Engineer: What surface of the target does the binder cover?

Analyst: A patch of helix, strand and loop on an HTH hxlR-type domain-containing protein from a Thermoprotei archaeon. Structures and outcomes here are predictions, with each verdict resting on a modelled interface and none on an experiment.

Engineer: The target sequence is MKREFWRALRVAEPFTASYIYEILLEISKGPKRFVDLKEACPNEKTRSKRLKELLRKQLIKAVVLEDPFNRPRIFYVLTEKGDRVLSALRKLREVCVEKG

The starting antibody Fv is VH: EVQLVESGGGLVQPGGSLRLSCAASGFTLDDDLIHWVRQAPGKGLEWVARINLKKGNTNYADSVKGRFTISADTSKNTAYLQMNSLRAEDTAVYYCARADDGKVFRGLDYWGQGTLVTVSS VL: DIQMTQSPSSLSASVGDRVTITCRASQDIVNLLAWYQQKPGKAPKLLIYSKYNLESGVPSRFSGSGSGTDFTLTISSLQPEDFATYYCQQLLFRTFTFGQGTKVEIK

This is the structural model for those sequences.
């Protein structure tokens, strides 16, 4: 645990980079469709890749909900684990952008 | 500013009819979802009906199905609740409320001040 | 239909107290829960949407939490203006049922 954790922190930059936090933050505001995440991650190939990673890590789940027009659509929602990770990333981001 | 103003409440006998209006300003009723929510005196909130103004889809609570009809006239920027076959248990303050279509599942972010409907012999 | 059960029905607390209100859904509502505040003679006001997101202009002393079927509204330091009745509402699918309400009285 301790070695694997520290190793993940040092080499996890591709997955702790931008878009992961922004995508999680937007999904935390309510269920989101793929197109609703354009502002958080404008590039569609990158957005698709990030969502697949988040699904695989069980930080989000896909559910079928009816939109306001009563049509079934796929929406992404945060899992409980996703909520905890977002909270940790928020705290980390606050520390990292703070100038001492 | 978004504003919703209800009107048309009053005293009516059981079995009677009443039409409530919900006039909107500060936004156009062509994209939003309008809900009616009622509150009997001293009681909690009860969801009554919803209309999707873009498609005209409607949903009703079981307690009012077949008796109430929600509609809208977008040229007047106004939603309506036609209430027929009224019963004593329909006595309540009736609120209209908005859900922003672009913020799906966000809840009811704007409410009118309500109009009182009293059903009594 | 999805039943929403709030507890307690009422509570009394002092200014500065931490207040917790719970809401239980009869089935998983996929975090589609809103909280409202209603003061006597006034329309309800949206406080929290999608479980924990504060509506614009709502003080940061209000927070939401929970998952699945069990949800909580917390007021970290109760203020005199927080005397009100609080409602939860589920937004899953076509029925939008409210809880029965929790009246918060200030001692």

Numbering runs sequentially along each chain. Binder residues are marked heavy-chain or light-chain, and unmarked ones are the target's. What about swapping light-chain N53I and F93S? The asparagine hydrogen-bonds to the S28 backbone and touches K29, while the phenylalanine rests against E66.

Analyst: The model rates this candidate less likely to bind than the start. It finds no reliable pose, so neither swap can be singled out.

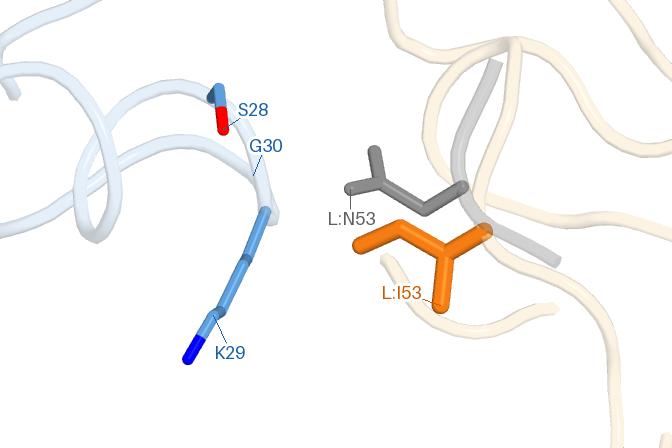
Light-chain N53I near S28, K29 and G30, with the old side chain gray, the new one orange and target residues blue. The close-ups each come from a single predicted structure, whose polar contacts are dashed; only those that persist from model to model count as bonds in the text.

Engineer: And heavy-chain V104M, in CDR-H3? The valine has no consistent contact.

Analyst: Binding becomes more likely, by the model, making this the working design. Methionine reaches P68 and F75, so its longer, flexible chain probably covers nonpolar surface that valine misses.

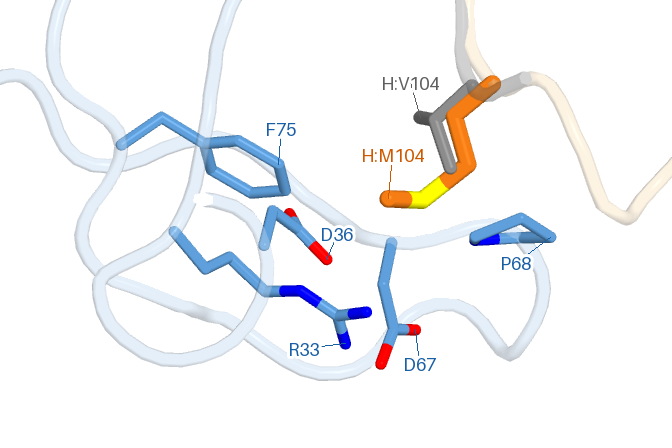
Heavy-chain V104M with D67, P68 and F75.

Engineer: Light-chain L92 only grazes L65. How does L92F fare?

Analyst: It is predicted less likely to bind, and is dropped. The ring does lie against L65, so the contacts don't explain the loss.

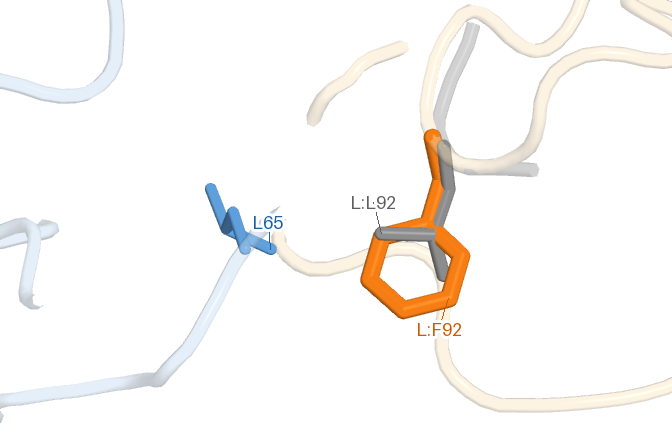
Light-chain L92F beside L65.

Engineer: What about light-chain V30Y with L32V, in CDR-L1? The valine now just brushes L65 and V77, and the leucine sits on P31.

Analyst: The model finds the pair more likely to bind, and both carry forward. Tyrosine spreads across V63, L65 and V77, while the new valine keeps P31. Covering those hydrophobic strand residues may help, as may less bulk at P31.

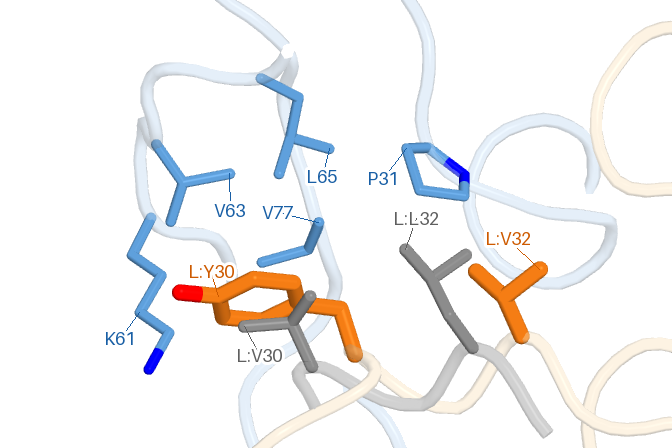
Light-chain V30Y and L32V with P31, V63, L65 and V77.

Engineer: Suppose light-chain Y30R is combined with L92F. The tyrosine covers that strand patch, and the leucine now contacts L65.

Analyst: That candidate is far less likely to bind, by the model, and has no dependable pose. A charge probably suits the hydrophobic patch poorly, but light-chain L92F already hurts alone. Neither stays.

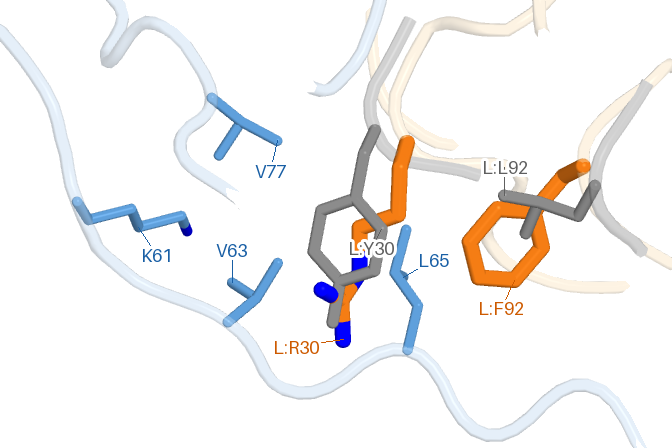
Light-chain Y30R and L92F near K61, V63, L65 and V77.

Engineer: Light-chain Y49, a framework residue, leans on K29. What does Y49D do?

Analyst: It lowers the predicted likelihood of binding and is discarded. Aspartate makes no lasting contact, and light-chain Y52 and N53 lose contacts with S28. A ring against the lysine's hydrocarbon stem apparently serves better than a short opposite charge.

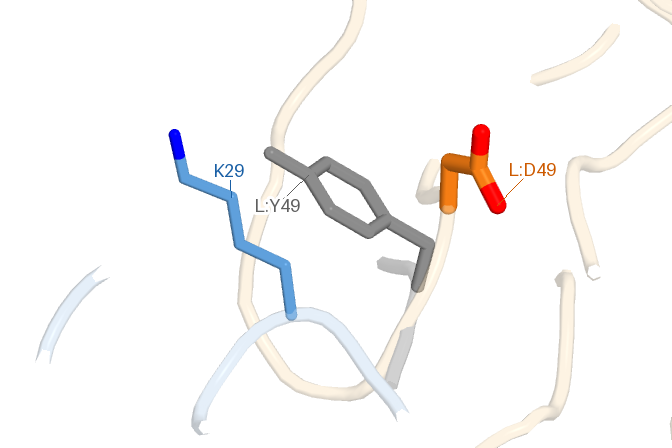
Light-chain Y49D near K29.

Engineer: How about heavy-chain N59D with light-chain Y30F? The asparagine skims N70, and the tyrosine lies over V63, L65 and V77.

Analyst: The modelled chance of binding is about the same, so the working design stands. Aspartate stays peripheral, while phenylalanine keeps the patch and adds K61. The hydroxyl seems dispensable.

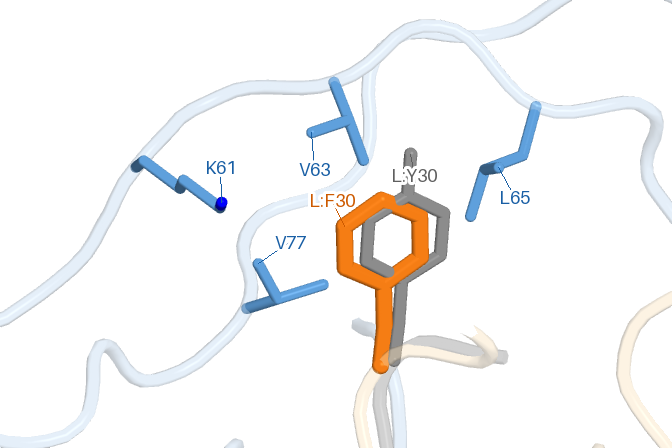
Light-chain Y30F with K61, V63, L65 and V77.

Engineer: And heavy-chain N57V with light-chain Y30L? This CDR-H2 asparagine hydrogen-bonds to the P68 backbone and touches F69. The tyrosine still spans the strand patch.

Analyst: Together they make binding more likely in the model, and both join the working design. Valine keeps F69 without the hydrogen bond, and leucine retains only L65. A nonpolar neighbour may suit F69, and the patch evidently needs no ring, though the credit can't be divided.

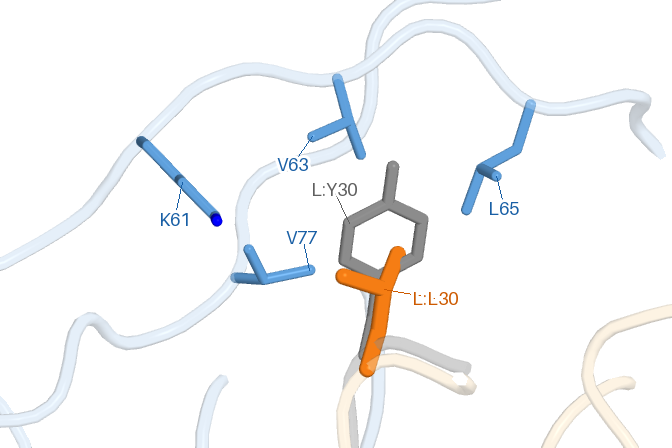
Light-chain Y30L with K61, V63, L65 and V77.

Engineer: Heavy-chain N52 contacts P68 and F69, while heavy-chain D101 holds nothing steadily. What of N52A with D101L?

Analyst: This candidate is more likely to bind, the model says, and becomes the working design. Both alanine and leucine nestle against P68 and F69. Replacing polar groups with hydrocarbon plausibly suits these nonpolar loop residues.

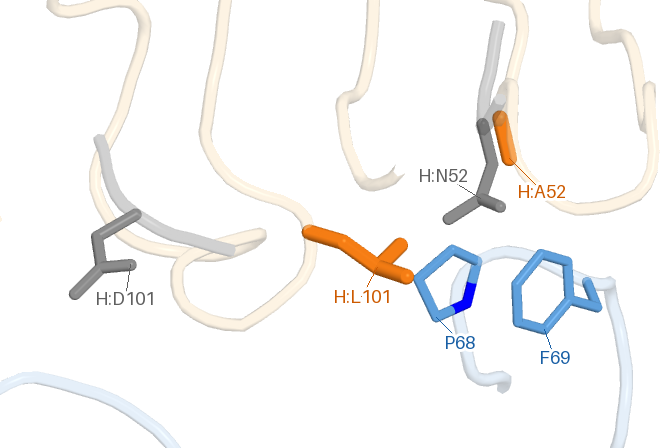
Heavy-chain N52A and D101L with P68 and F69.

Engineer: What if heavy-chain A52N and light-chain V32L restore the original residues? The alanine meets P68 and F69, and the valine P31.

Analyst: By the model, binding is less likely, so alanine and valine stay. Asparagine keeps only F69, heavy-chain L101 loses F69, and the restored leucine still meets P31. Smaller residues may fit better at one or both sites.

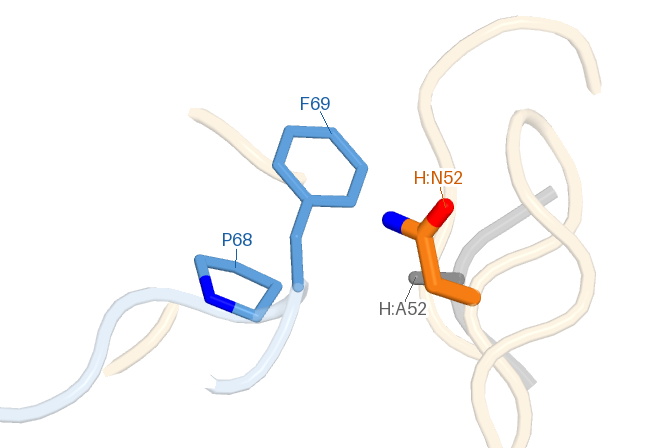
Heavy-chain A52N beside P68 and F69.

Engineer: How do heavy-chain V57I and light-chain S50A do? The valine touches F69. The serine, in CDR-L2, touches K29 and hydrogen-bonds to its backbone.

Analyst: The predicted likelihood of binding hardly moves, and neither is adopted. Both keep their packing partners. The serine's hydrogen bond seems expendable, although new ones elsewhere, to P68 and N70, could compensate.

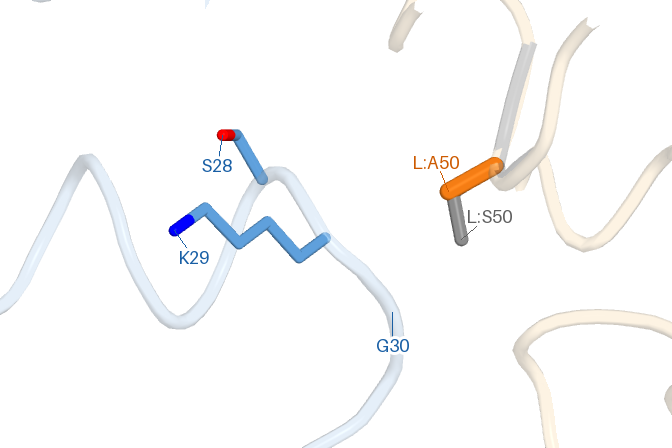
Light-chain S50A with S28, K29 and G30.

Engineer: What happens with heavy-chain F105S and light-chain N53P? The phenylalanine sits against P31 and F75, and the asparagine holds the S28 backbone and touches K29.

Analyst: The model makes binding far less likely, and the pair is set aside. Neither replacement keeps a stable contact. Serine removes a large hydrophobic surface, while proline lacks the side-chain amide and may distort CDR-L2. Either could be responsible.

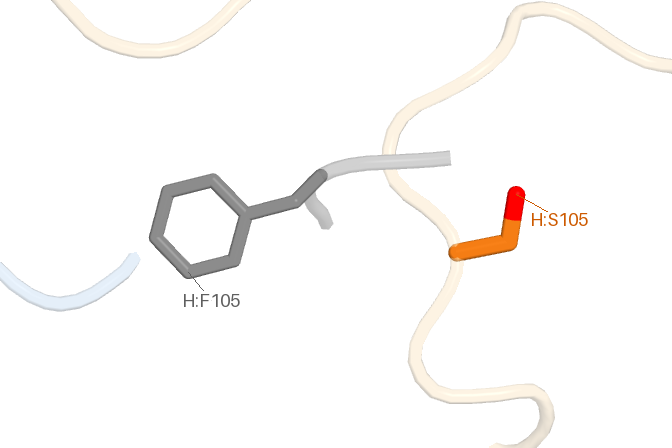
Heavy-chain F105S, with the old binder overlaid on the new pose and no target residue near enough to draw.

Engineer: And light-chain Y49I with S50W? Both current residues contact K29, the serine also through its backbone bond.

Analyst: This one comes out far less likely to bind in the model and is rejected. Isoleucine loses K29. Tryptophan covers K29, G30 and P31, but light-chain Y52 loses S28 and light-chain N53 loses K29, suggesting that its bulk displaces its neighbours.

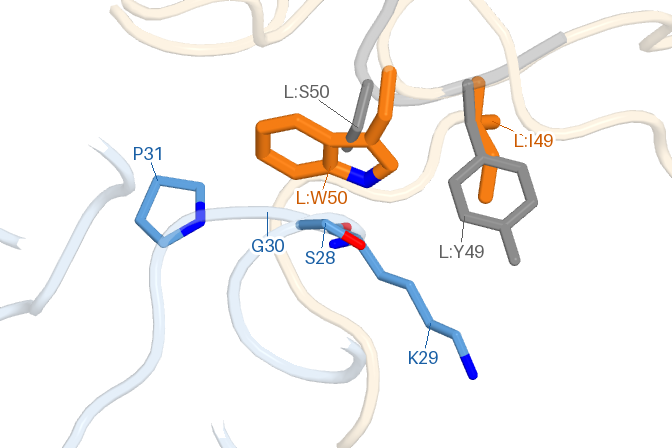
Light-chain S50W and Y49I with S28, K29, G30 and P31.

Engineer: What about light-chain Y49N with N53Q? Both current residues touch K29, and the asparagine bonds to the S28 backbone.

Analyst: They leave the candidate less likely to bind, by the model, so neither is kept. The new asparagine misses K29, and glutamine touches it but loses the S28 bond, perhaps by being too long. The salt bridge from light-chain K51 to D83 also disappears.

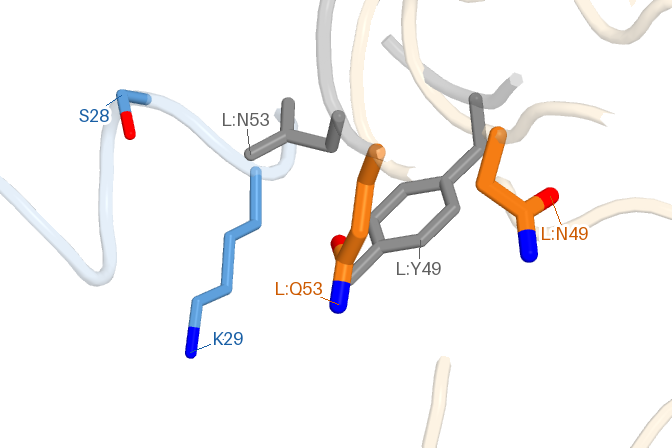
Light-chain N53Q and Y49N near S28 and K29.

Engineer: Take light-chain L30G with S50G. The leucine now lightly brushes K61, V63, L65 and V77, and the serine holds K29. What follows?

Analyst: A lower modelled chance of binding, so the working design stays. The first glycine has no persistent contact, and the second only grazes S28 and K29. Stripping side chains probably costs packing and loosens the loops.

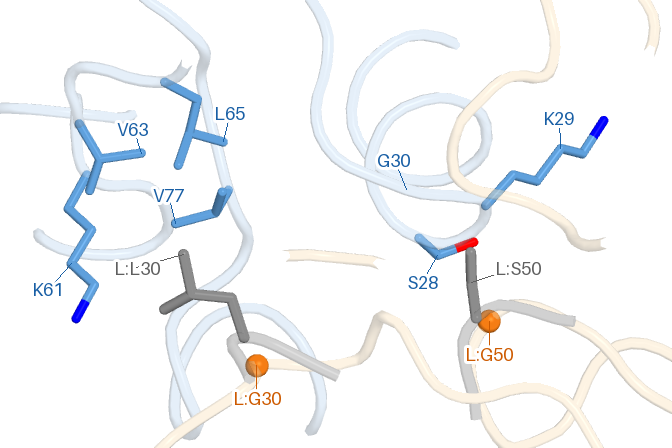
Light-chain S50G and L30G near S28, K29, V63, L65 and V77.

Engineer: And light-chain V32Y with K51R? The valine rests on P31, and the lysine forms a salt bridge with D83.

Analyst: Binding is predicted to be far less likely, and both are dropped. Tyrosine reaches G30, P31 and V77, and arginine keeps the bridge. Those contacts don't account for the fall, though crowding near P31 is possible.

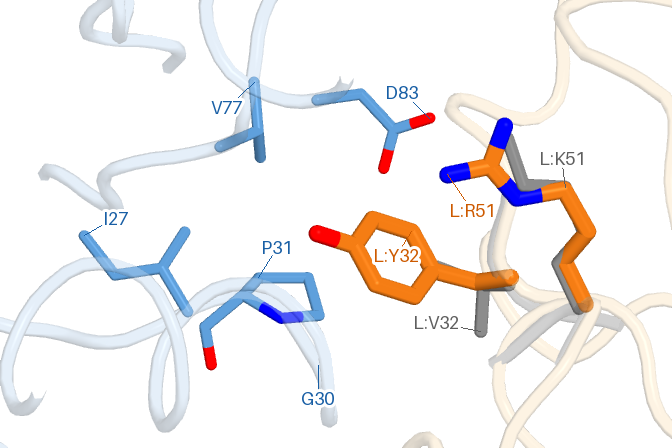
Light-chain V32Y and K51R with G30, P31, V77 and D83.

Engineer: Which design is best overall?

Analyst: The one carrying heavy-chain N52A, N57V, D101L and V104M with light-chain V30L and L32V. It has a confident predicted interface and, by the model, is far more likely to bind than the start.

Its sequence is VH: EVQLVESGGGLVQPGGSLRLSCAASGFTLDDDLIHWVRQAPGKGLEWVARIALKKGVTNYADSVKGRFTISADTSKNTAYLQMNSLRAEDTAVYYCARADLGKMFRGLDYWGQGTLVTVSS VL: DIQMTQSPSSLSASVGDRVTITCRASQDILNVLAWYQQKPGKAPKLLIYSKYNLESGVPSRFSGSGSGTDFTLTISSLQPEDFATYYCQQLLFRTFTFGQGTKVEIK

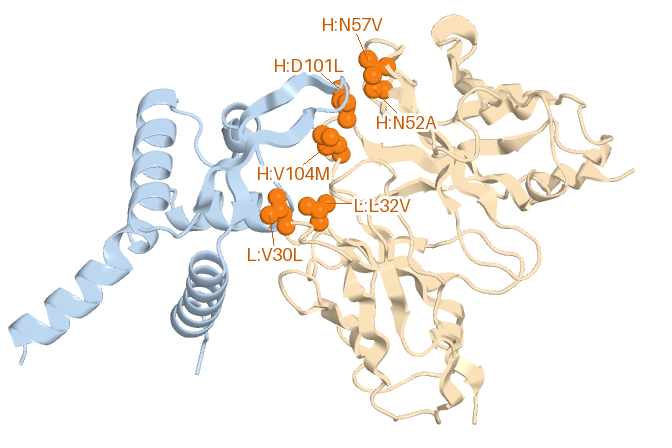
The whole final complex, with the target pale blue, the binder pale orange and side chains that differ from the start as orange spheres.

Engineer: So what does this target want from a binder?

Analyst: The predictions favor nonpolar side chains around P68 and F69: small at heavy-chain 52, branched at 57 and 101, and long and flexible at 104, the only gain isolated to one swap. Heavy-chain F105 covers P31 and F75. Light-chain 30 suits a hydrophobic residue, and light-chain 32 a compact one.

Around S28 and K29, they favor keeping light-chain Y49, a small side chain such as serine or alanine at light-chain 50, and light-chain N53 for its backbone bond. Light-chain K51 and Y52 engage D83, and light-chain R94 pairs with E66, though none is varied alone.

They disfavor phenylalanine at light-chain 92 and aspartate at light-chain 49. Less certainly, because these come from paired swaps, they argue against large rings at light-chain 32 and 50, arginine at light-chain 30, glycine at light-chain 30 and 50, and losing the ring at heavy-chain 105.